A tryptophan sits partway along an extended loop of the type II toxin-antitoxin system Phd/YefM family antitoxin from Janibacter. That loop and the helices before it form the target site for an 85-residue minibinder.

Target sequence: MAAQCNYRASDPSCDSAKVFRSAEQSPVEVTRYDGRSLLMTCKSEYERHSAAVAIAADLIALALAPDDRPLESRLQTRFPWLARLEIEDRTCFATDIVSTLRRCATGHDFEPFLVEMHEWQQTAAAVAAGFTAPADLEWLGHPIVVAGIDETNYRV

Starting binder: SSEEKFQRLLRIFVEAAREVYAEHGLPTGEVVIPEIVIRLLEYFGELSFKIFYLKRVLNALADKLEDPEDREILRQITEIVAERA

Folding the sequences together gives this model.
Amino acid sequence: MAAQCNYRASDPSCDSAKVFRSAEQSPVEVTRYDGRSLLMTCKSEYERHSAAVAIAADLIALALAPDDRPLESRLQTRFPWLARLEIEDRTCFATDIVSTLRRCATGHDFEPFLVEMHEWQQTAAAVAAGFTAPADLEWLGHPIVVAGIDETNYRV
Amino acid sequence: SSEEKFQRLLRIFVEAAREVYAEHGLPTGEVVIPEIVIRLLEYFGELSFKIFYLKRVLNALADKLEDPEDREILRQITEIVAERA
């Protein structure tokens, strides 16, 4: 959670562009004369935070359930895309997300956890799509010589 | 960006290849990179993957090489790339 900026209730009416730009970078507290303070934040940041809380709640529910199965097996129920991975990969997933969550809780920032989940999900999708090159795994007969690569734009 | 990721992966691969070439007594001024490897690095630059998958694919490619020295060279490069990526 980024540091808050404080504005008075009139500021959004009088200088909305400044307040909106501030809210895009970090949550903005809007103080009110005779009411509760309000928080203005970027919608995508709120949604990411909500998603992280939802996943953490699901993990707590899994941990508390009367279920003797290994954690990686129980996680597969919640994250069906794990079925696309081999057992050792699913075990690594379970270890990695627990470790990442512990670090995120200590640092009070859950973005690394969401990044980790995205990377695992993308990897599972890639495994499911398959790398079809095994049927086409032949050298193309004209390797590319790449000298001085540090400054090259090889992709062109 | 995907282009920046690709260029970083390619640089890591080339540097690893030069180190392995040196260990095998091969010239290090130029690195021969098969086109299929370039395509793989481009693909991995476009997507966000766990590096163990790239390692797995490169090792599968190495297993298809007929020359045992070429297989060992690519496996050694792959190990360094996985460590540095």

All structures and binding changes here are computational predictions, not observations.

The tryptophan is the target's Trp139. Every residue named below with a number above 85 belongs to the target, and the rest belong to the binder. Each round makes one substitution in the running best, and only an improvement is carried forward.

Problem: Leu47, in the binder's second helix, has no steady target contact. Does the variant with asparagine in place of Leu47 hold on more tightly?

Solution: Seemingly not; its predicted grip stays similar. Asparagine finds no partner either. Elsewhere, Lys50 gains a salt bridge to the target's Asp96, while Pro34 leaves Trp139.

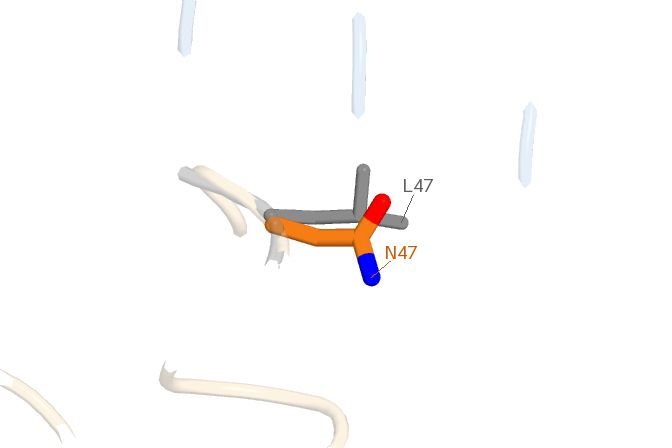
Asparagine (orange) in place of Leu47 (gray), with no target residue, otherwise shown in blue, near enough to draw. The close-ups each come from a single predicted structure, whose polar contacts are dashed; only those that persist from model to model count as bonds in the text.

Problem: Arg11, in the first helix, grazes the target's Ile149. What does lysine in place of Arg11 do to binding?

Solution: Nothing notable; predicted binding holds steady. Lysine brushes Glu151, and Glu35 loses its contact with Leu140. One long, positive side chain probably serves as well as another at so light a contact.

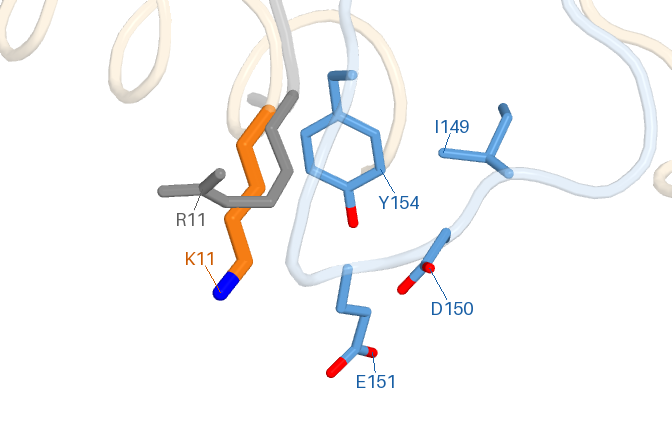
Lysine in place of Arg11, with target Ile149, Asp150, Glu151 and Tyr154.

Problem: Leu61, in the third helix, rests against the target's Leu137. Is tyrosine in place of Leu61 predicted to make a better binder?

Solution: No, a comparable one. Tyrosine makes no lasting contact, and Pro34 and Leu65 come away from Trp139. A new backbone hydrogen bond from Glu35 to His142 and a salt bridge from Lys50 to Asp96 may compensate.

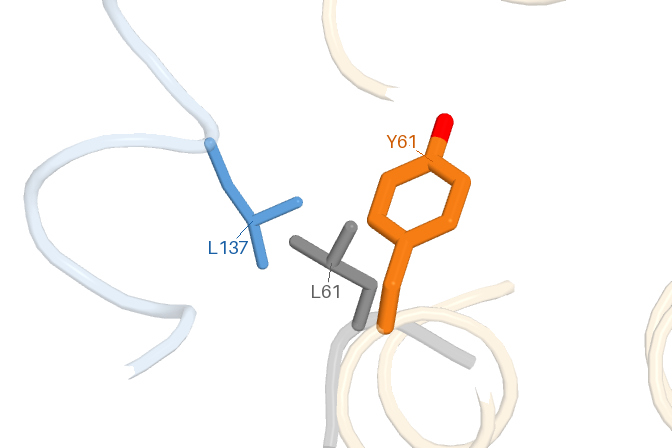
Tyrosine in place of Leu61, with target Leu137.

Problem: Phe52, in the third helix, lies against the target's Asp89, Trp120 and Thr123. Does methionine in place of Phe52 tighten the hold?

Solution: Seemingly not; the predicted grip loosens. The variant cannot be placed reliably on the target. Methionine is also hydrophobic, but its flexible chain probably cannot match the flat surface a ring offers Trp120.

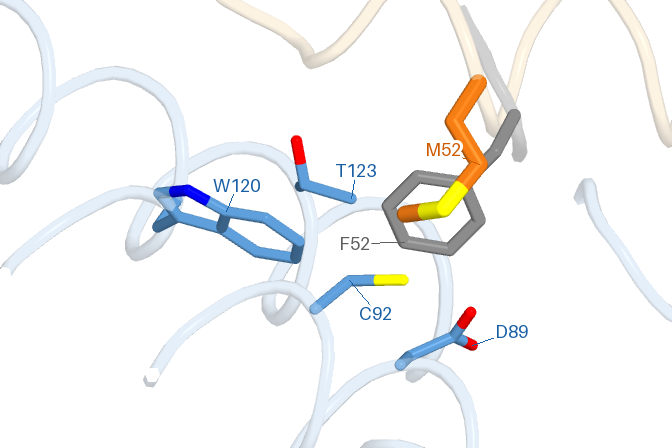
Methionine in place of Phe52, with target Asp89, Cys92, Trp120 and Thr123.

Problem: Glu46, in the second helix, has no consistent partner on the target. What does aspartate in place of Glu46 do to binding?

Solution: It greatly weakens predicted binding and leaves the binder's position uncertain. The contacts do not explain this. Aspartate keeps the charge but suits helices less well, so the binder's own fold may suffer.

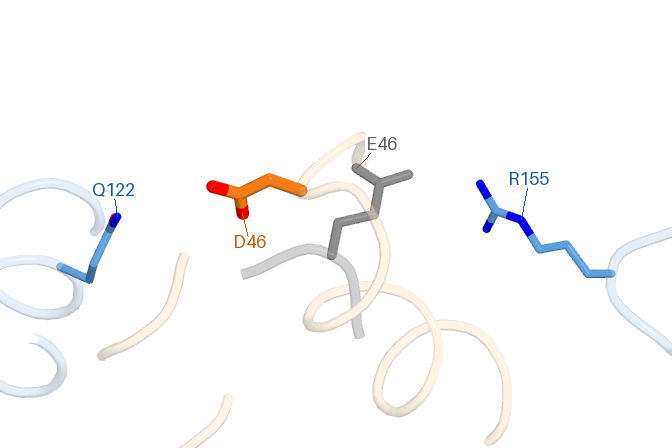
Aspartate in place of Glu46, overlaid on the earlier pose, with target Gln122 and Arg155.

Problem: Lys50, in the loop before the third helix, forms salt bridges with the target's Glu116 and Glu119, leans on Trp120 and Thr123, and hydrogen-bonds to Thr123 through its backbone. Is tyrosine in place of Lys50 predicted to be better?

Solution: No, predicted worse, with no dependable bound arrangement. A neutral ring cannot form salt bridges with the two glutamates, which likely accounts for the loss.

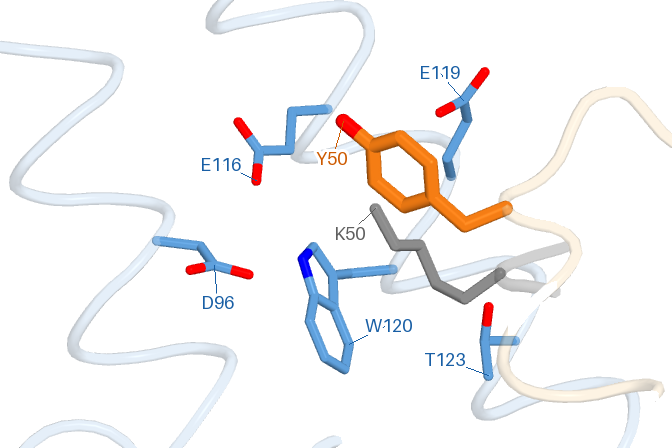
Tyrosine in place of Lys50, with target Asp96, Glu116, Glu119, Trp120 and Thr123.

Problem: Val14, in the first helix, makes no regular target contact. Does serine in place of Val14 give a tighter hold?

Solution: Seemingly not; the modelled grip stays similar. The binder shifts, but serine also stays unengaged, which may be why a small polar group is tolerated.

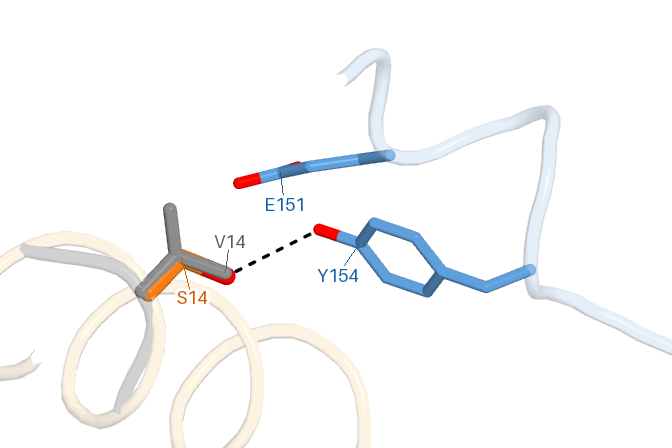
Serine in place of Val14, the old binder overlaid on the new pose, with target Glu151 and Tyr154.

Problem: Tyr53, in the third helix, covers the target's Thr123, Ala126 and Val127. What does isoleucine in place of Tyr53 do to binding?

Solution: It weakens predicted binding, and no clear placement emerges. These small target side chains seem to suit a broad ring that can span a helical turn, which compact, branched isoleucine would struggle to do.

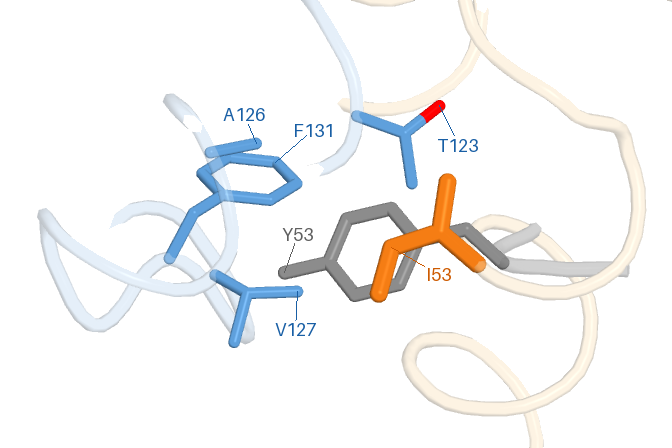
Isoleucine in place of Tyr53, with target Thr123, Ala126, Val127 and Phe131.

Problem: Back in the first helix, Arg11 only skims the target's Ile149. Is asparagine in place of Arg11 predicted to be better?

Solution: No, predicted comparable. Asparagine settles against Ile149, while Phe49 loses Gln122 and Ala126. With arginine, lysine and asparagine faring alike, positive charge appears optional here.

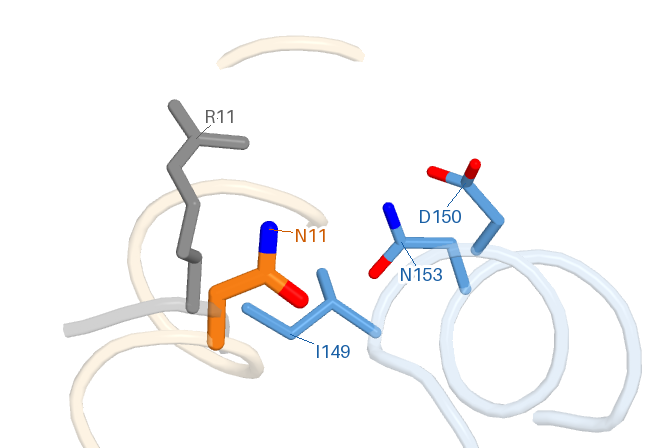
Asparagine in place of Arg11, with target Ile149, Asp150 and Asn153.

Problem: Arg56, in the third helix, forms a salt bridge with the target's Asp89. Does histidine in place of Arg56 tighten the hold?

Solution: Seemingly not; the computed grip loosens, and the bound geometry becomes doubtful. Histidine is shorter and mostly uncharged at neutral pH, so it probably cannot maintain the bridge.

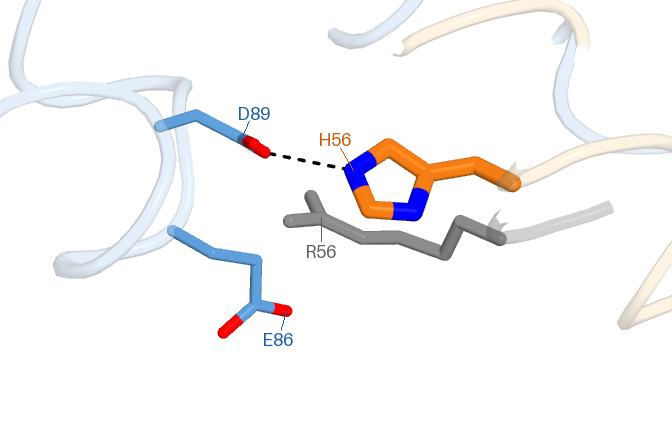
Histidine in place of Arg56, with target Glu86 and Asp89.

Problem: Phe49, in the loop between the second and third helices, touches the target's Gln122 and Ala126. What does proline in place of Phe49 do to binding?

Solution: It strengthens predicted binding, and this variant becomes the running best. Proline sits against Gln122 and Thr123, while Tyr43 now reaches Ala126 and Leu47 reaches Gln122. Proline restricts the backbone, which may steady the turn and bring the second helix against the target.

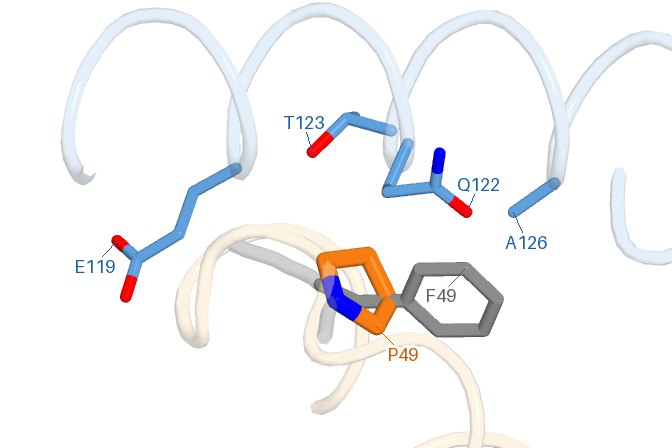
Proline in place of Phe49, with target Glu119, Gln122, Thr123 and Ala126.

Problem: Beside the new proline, Lys50 still pairs with the target's Glu116 and Glu119 and contacts Trp120 and Thr123. Is asparagine in place of Lys50 predicted to be better?

Solution: No, predicted far worse, without a trustworthy pose. Asparagine and tyrosine differ greatly in size but are both neutral, suggesting that this position needs a positive charge with reach.

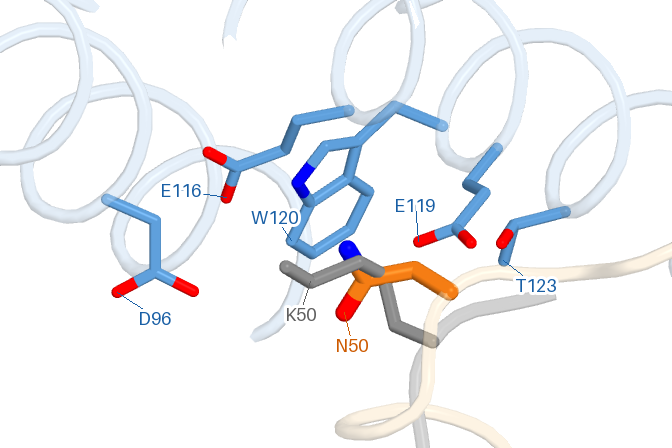
Asparagine in place of Lys50, with target Asp96, Glu116, Glu119, Trp120 and Thr123.

Problem: Arg56 retains its salt bridge to the target's Asp89. Does the variant with alanine in place of Arg56 hold on more tightly?

Solution: Seemingly not; its predicted grip loosens. Alanine makes no stable contact, and Ile38 parts from the target's Ile144. As with histidine, the missing charge pair is the likely cost.

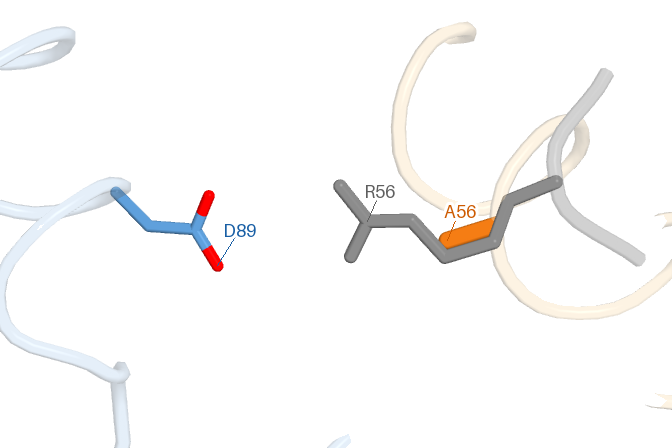
Alanine in place of Arg56, with target Asp89.

Problem: In the running best, Leu47 rests on the target's Gln122. What does asparagine in place of Leu47 do to binding here?

Solution: It greatly strengthens predicted binding and joins Pro49 in the running best. Asn47 keeps the Gln122 contact, and its backbone hydrogen-bonds to His118. The binder shifts: Glu30 meets Pro143, while Val14 leaves Ile149 and Ile38 leaves Ile144.

The same substitution makes little difference in the first round, and only Pro49 distinguishes the two backgrounds. Proline plausibly brings position 47 close enough for a small polar residue to suit this polar patch.

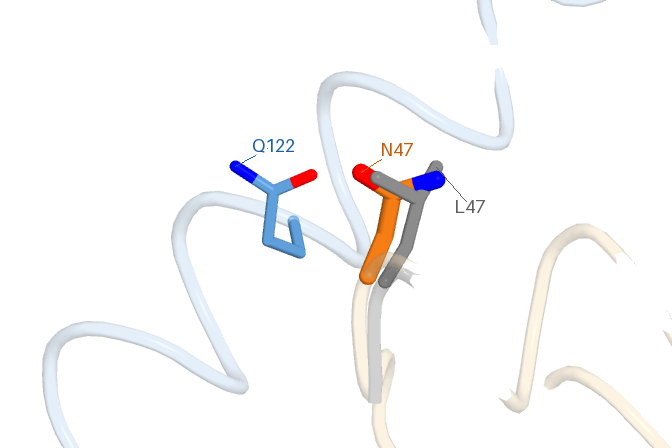
Asparagine in place of Leu47, with target Gln122.

Problem: Tyr53 still lies across the target's Thr123, Ala126 and Val127. Is methionine in place of Tyr53 predicted to be better?

Solution: No, predicted worse. Methionine touches Thr123 and Thr132 but gives up Ala126 and Val127. The binder moves, rearranging its backbone hydrogen bonds along the target's loop. Together with isoleucine, this suggests that hydrophobicity alone cannot replace tyrosine's ring.

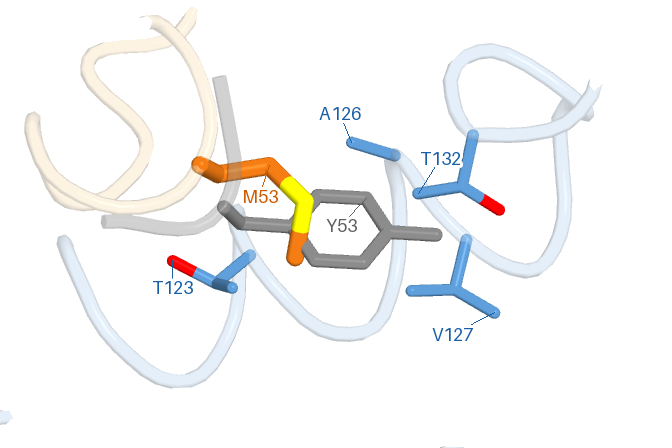
Methionine in place of Tyr53, with target Thr123, Ala126, Val127 and Thr132.

Problem: Tyr43, in the second helix, nestles against the target's Ala126, Ala129 and Phe131. Does serine in place of Tyr43 tighten the hold?

Solution: Seemingly not; the modelled grip loosens. Serine loses those contacts, and the shifted binder drops backbone bonds to Ile144 and Val146, although Phe52 gains Thr123. A hydroxyl without the ring probably leaves this hydrophobic patch uncovered.

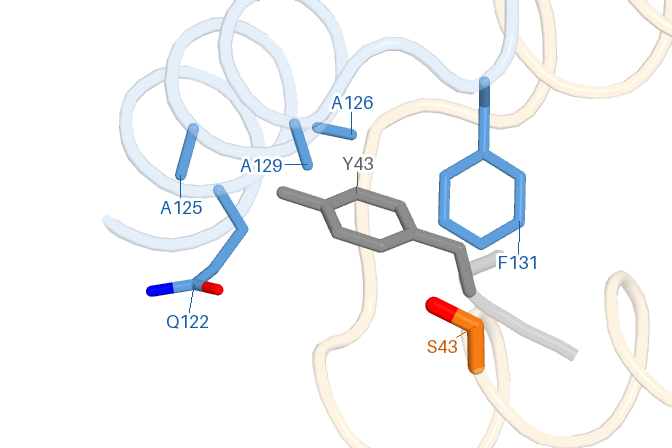
Serine in place of Tyr43, with target Gln122, Ala125, Ala126, Ala129 and Phe131.

Problem: Pro34, in the loop before the second helix, tucks against the target's Leu137 and Trp139. What does phenylalanine in place of Pro34 do to binding?

Solution: It sharply weakens predicted binding, leaving no convincing complex. Proline's compact ring often stacks well on tryptophan. Phenylalanine may both crowd that spot and loosen the binder's backbone.

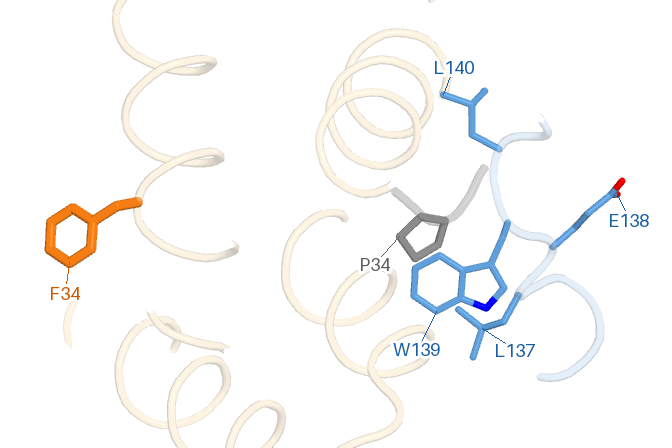
Phenylalanine in place of Pro34, overlaid on the earlier pose, with target Leu137, Glu138, Trp139 and Leu140.

Problem: Asn47 touches the target's Gln122 and bonds to His118 through its backbone. Is glutamine in place of Asn47 predicted to be better?

Solution: No, predicted worse. Glutamine keeps both contacts, so they do not explain the difference. The binder shifts, however: Gly29 switches its backbone bond from Val146 to Gly148, and Val31 from Ile144 to Val146. The extra methylene may encourage a less favorable alignment.

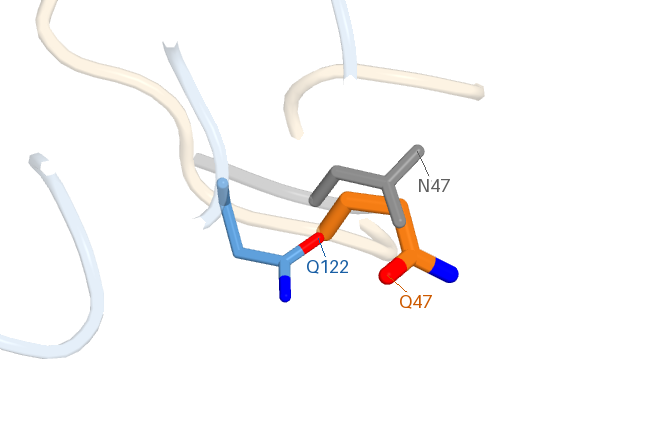
Glutamine in place of Asn47, with target Gln122.

The best design overall carries proline in place of Phe49 and asparagine in place of Leu47. It is predicted to bind far better than the start, with a confidently modelled interface.

Final binder: SSEEKFQRLLRIFVEAAREVYAEHGLPTGEVVIPEIVIRLLEYFGENSPKIFYLKRVLNALADKLEDPEDREILRQITEIVAERA

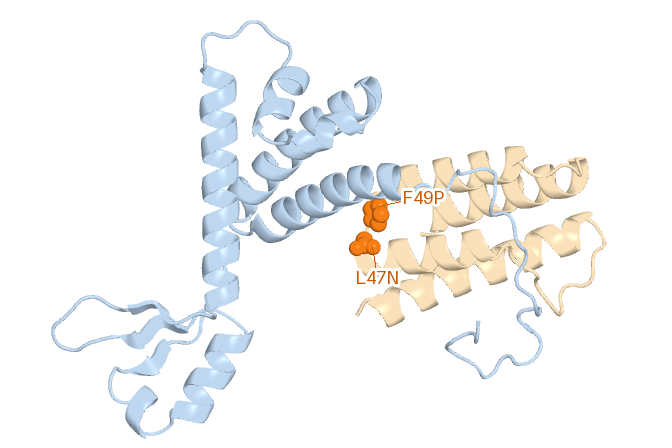
The final complex, with the target pale blue, the binder pale orange, and the substituted Asn47 and Pro49 as orange spheres.

Along the target's helices, the predictions favor long, positive side chains facing acidic ones: Lys50 for Glu116 and Glu119, and Arg56 for Asp89. Around these they favor aromatic rings, with Phe52 on Trp120, Tyr53 across Thr123, Ala126 and Val127, and Tyr43 by Ala129 and Phe131. Near Gln122 they prefer a rigid Pro49 and, alongside it, the short amide of Asn47.

Along the target's loop, the favored design keeps compact Pro34 against Trp139 and pairs backbone with backbone through Gly29, Val31, Ile33 and Glu35. Positions 11, 14 and 61 tolerate the substitutions tried in the starting design. The predictions argue against removing either positive charge, trading the aromatic rings at 43, 52 and 53 for smaller or more flexible groups, putting a bulky ring at 34, lengthening Asn47, or shortening Glu46, even though it has no steady partner on the target.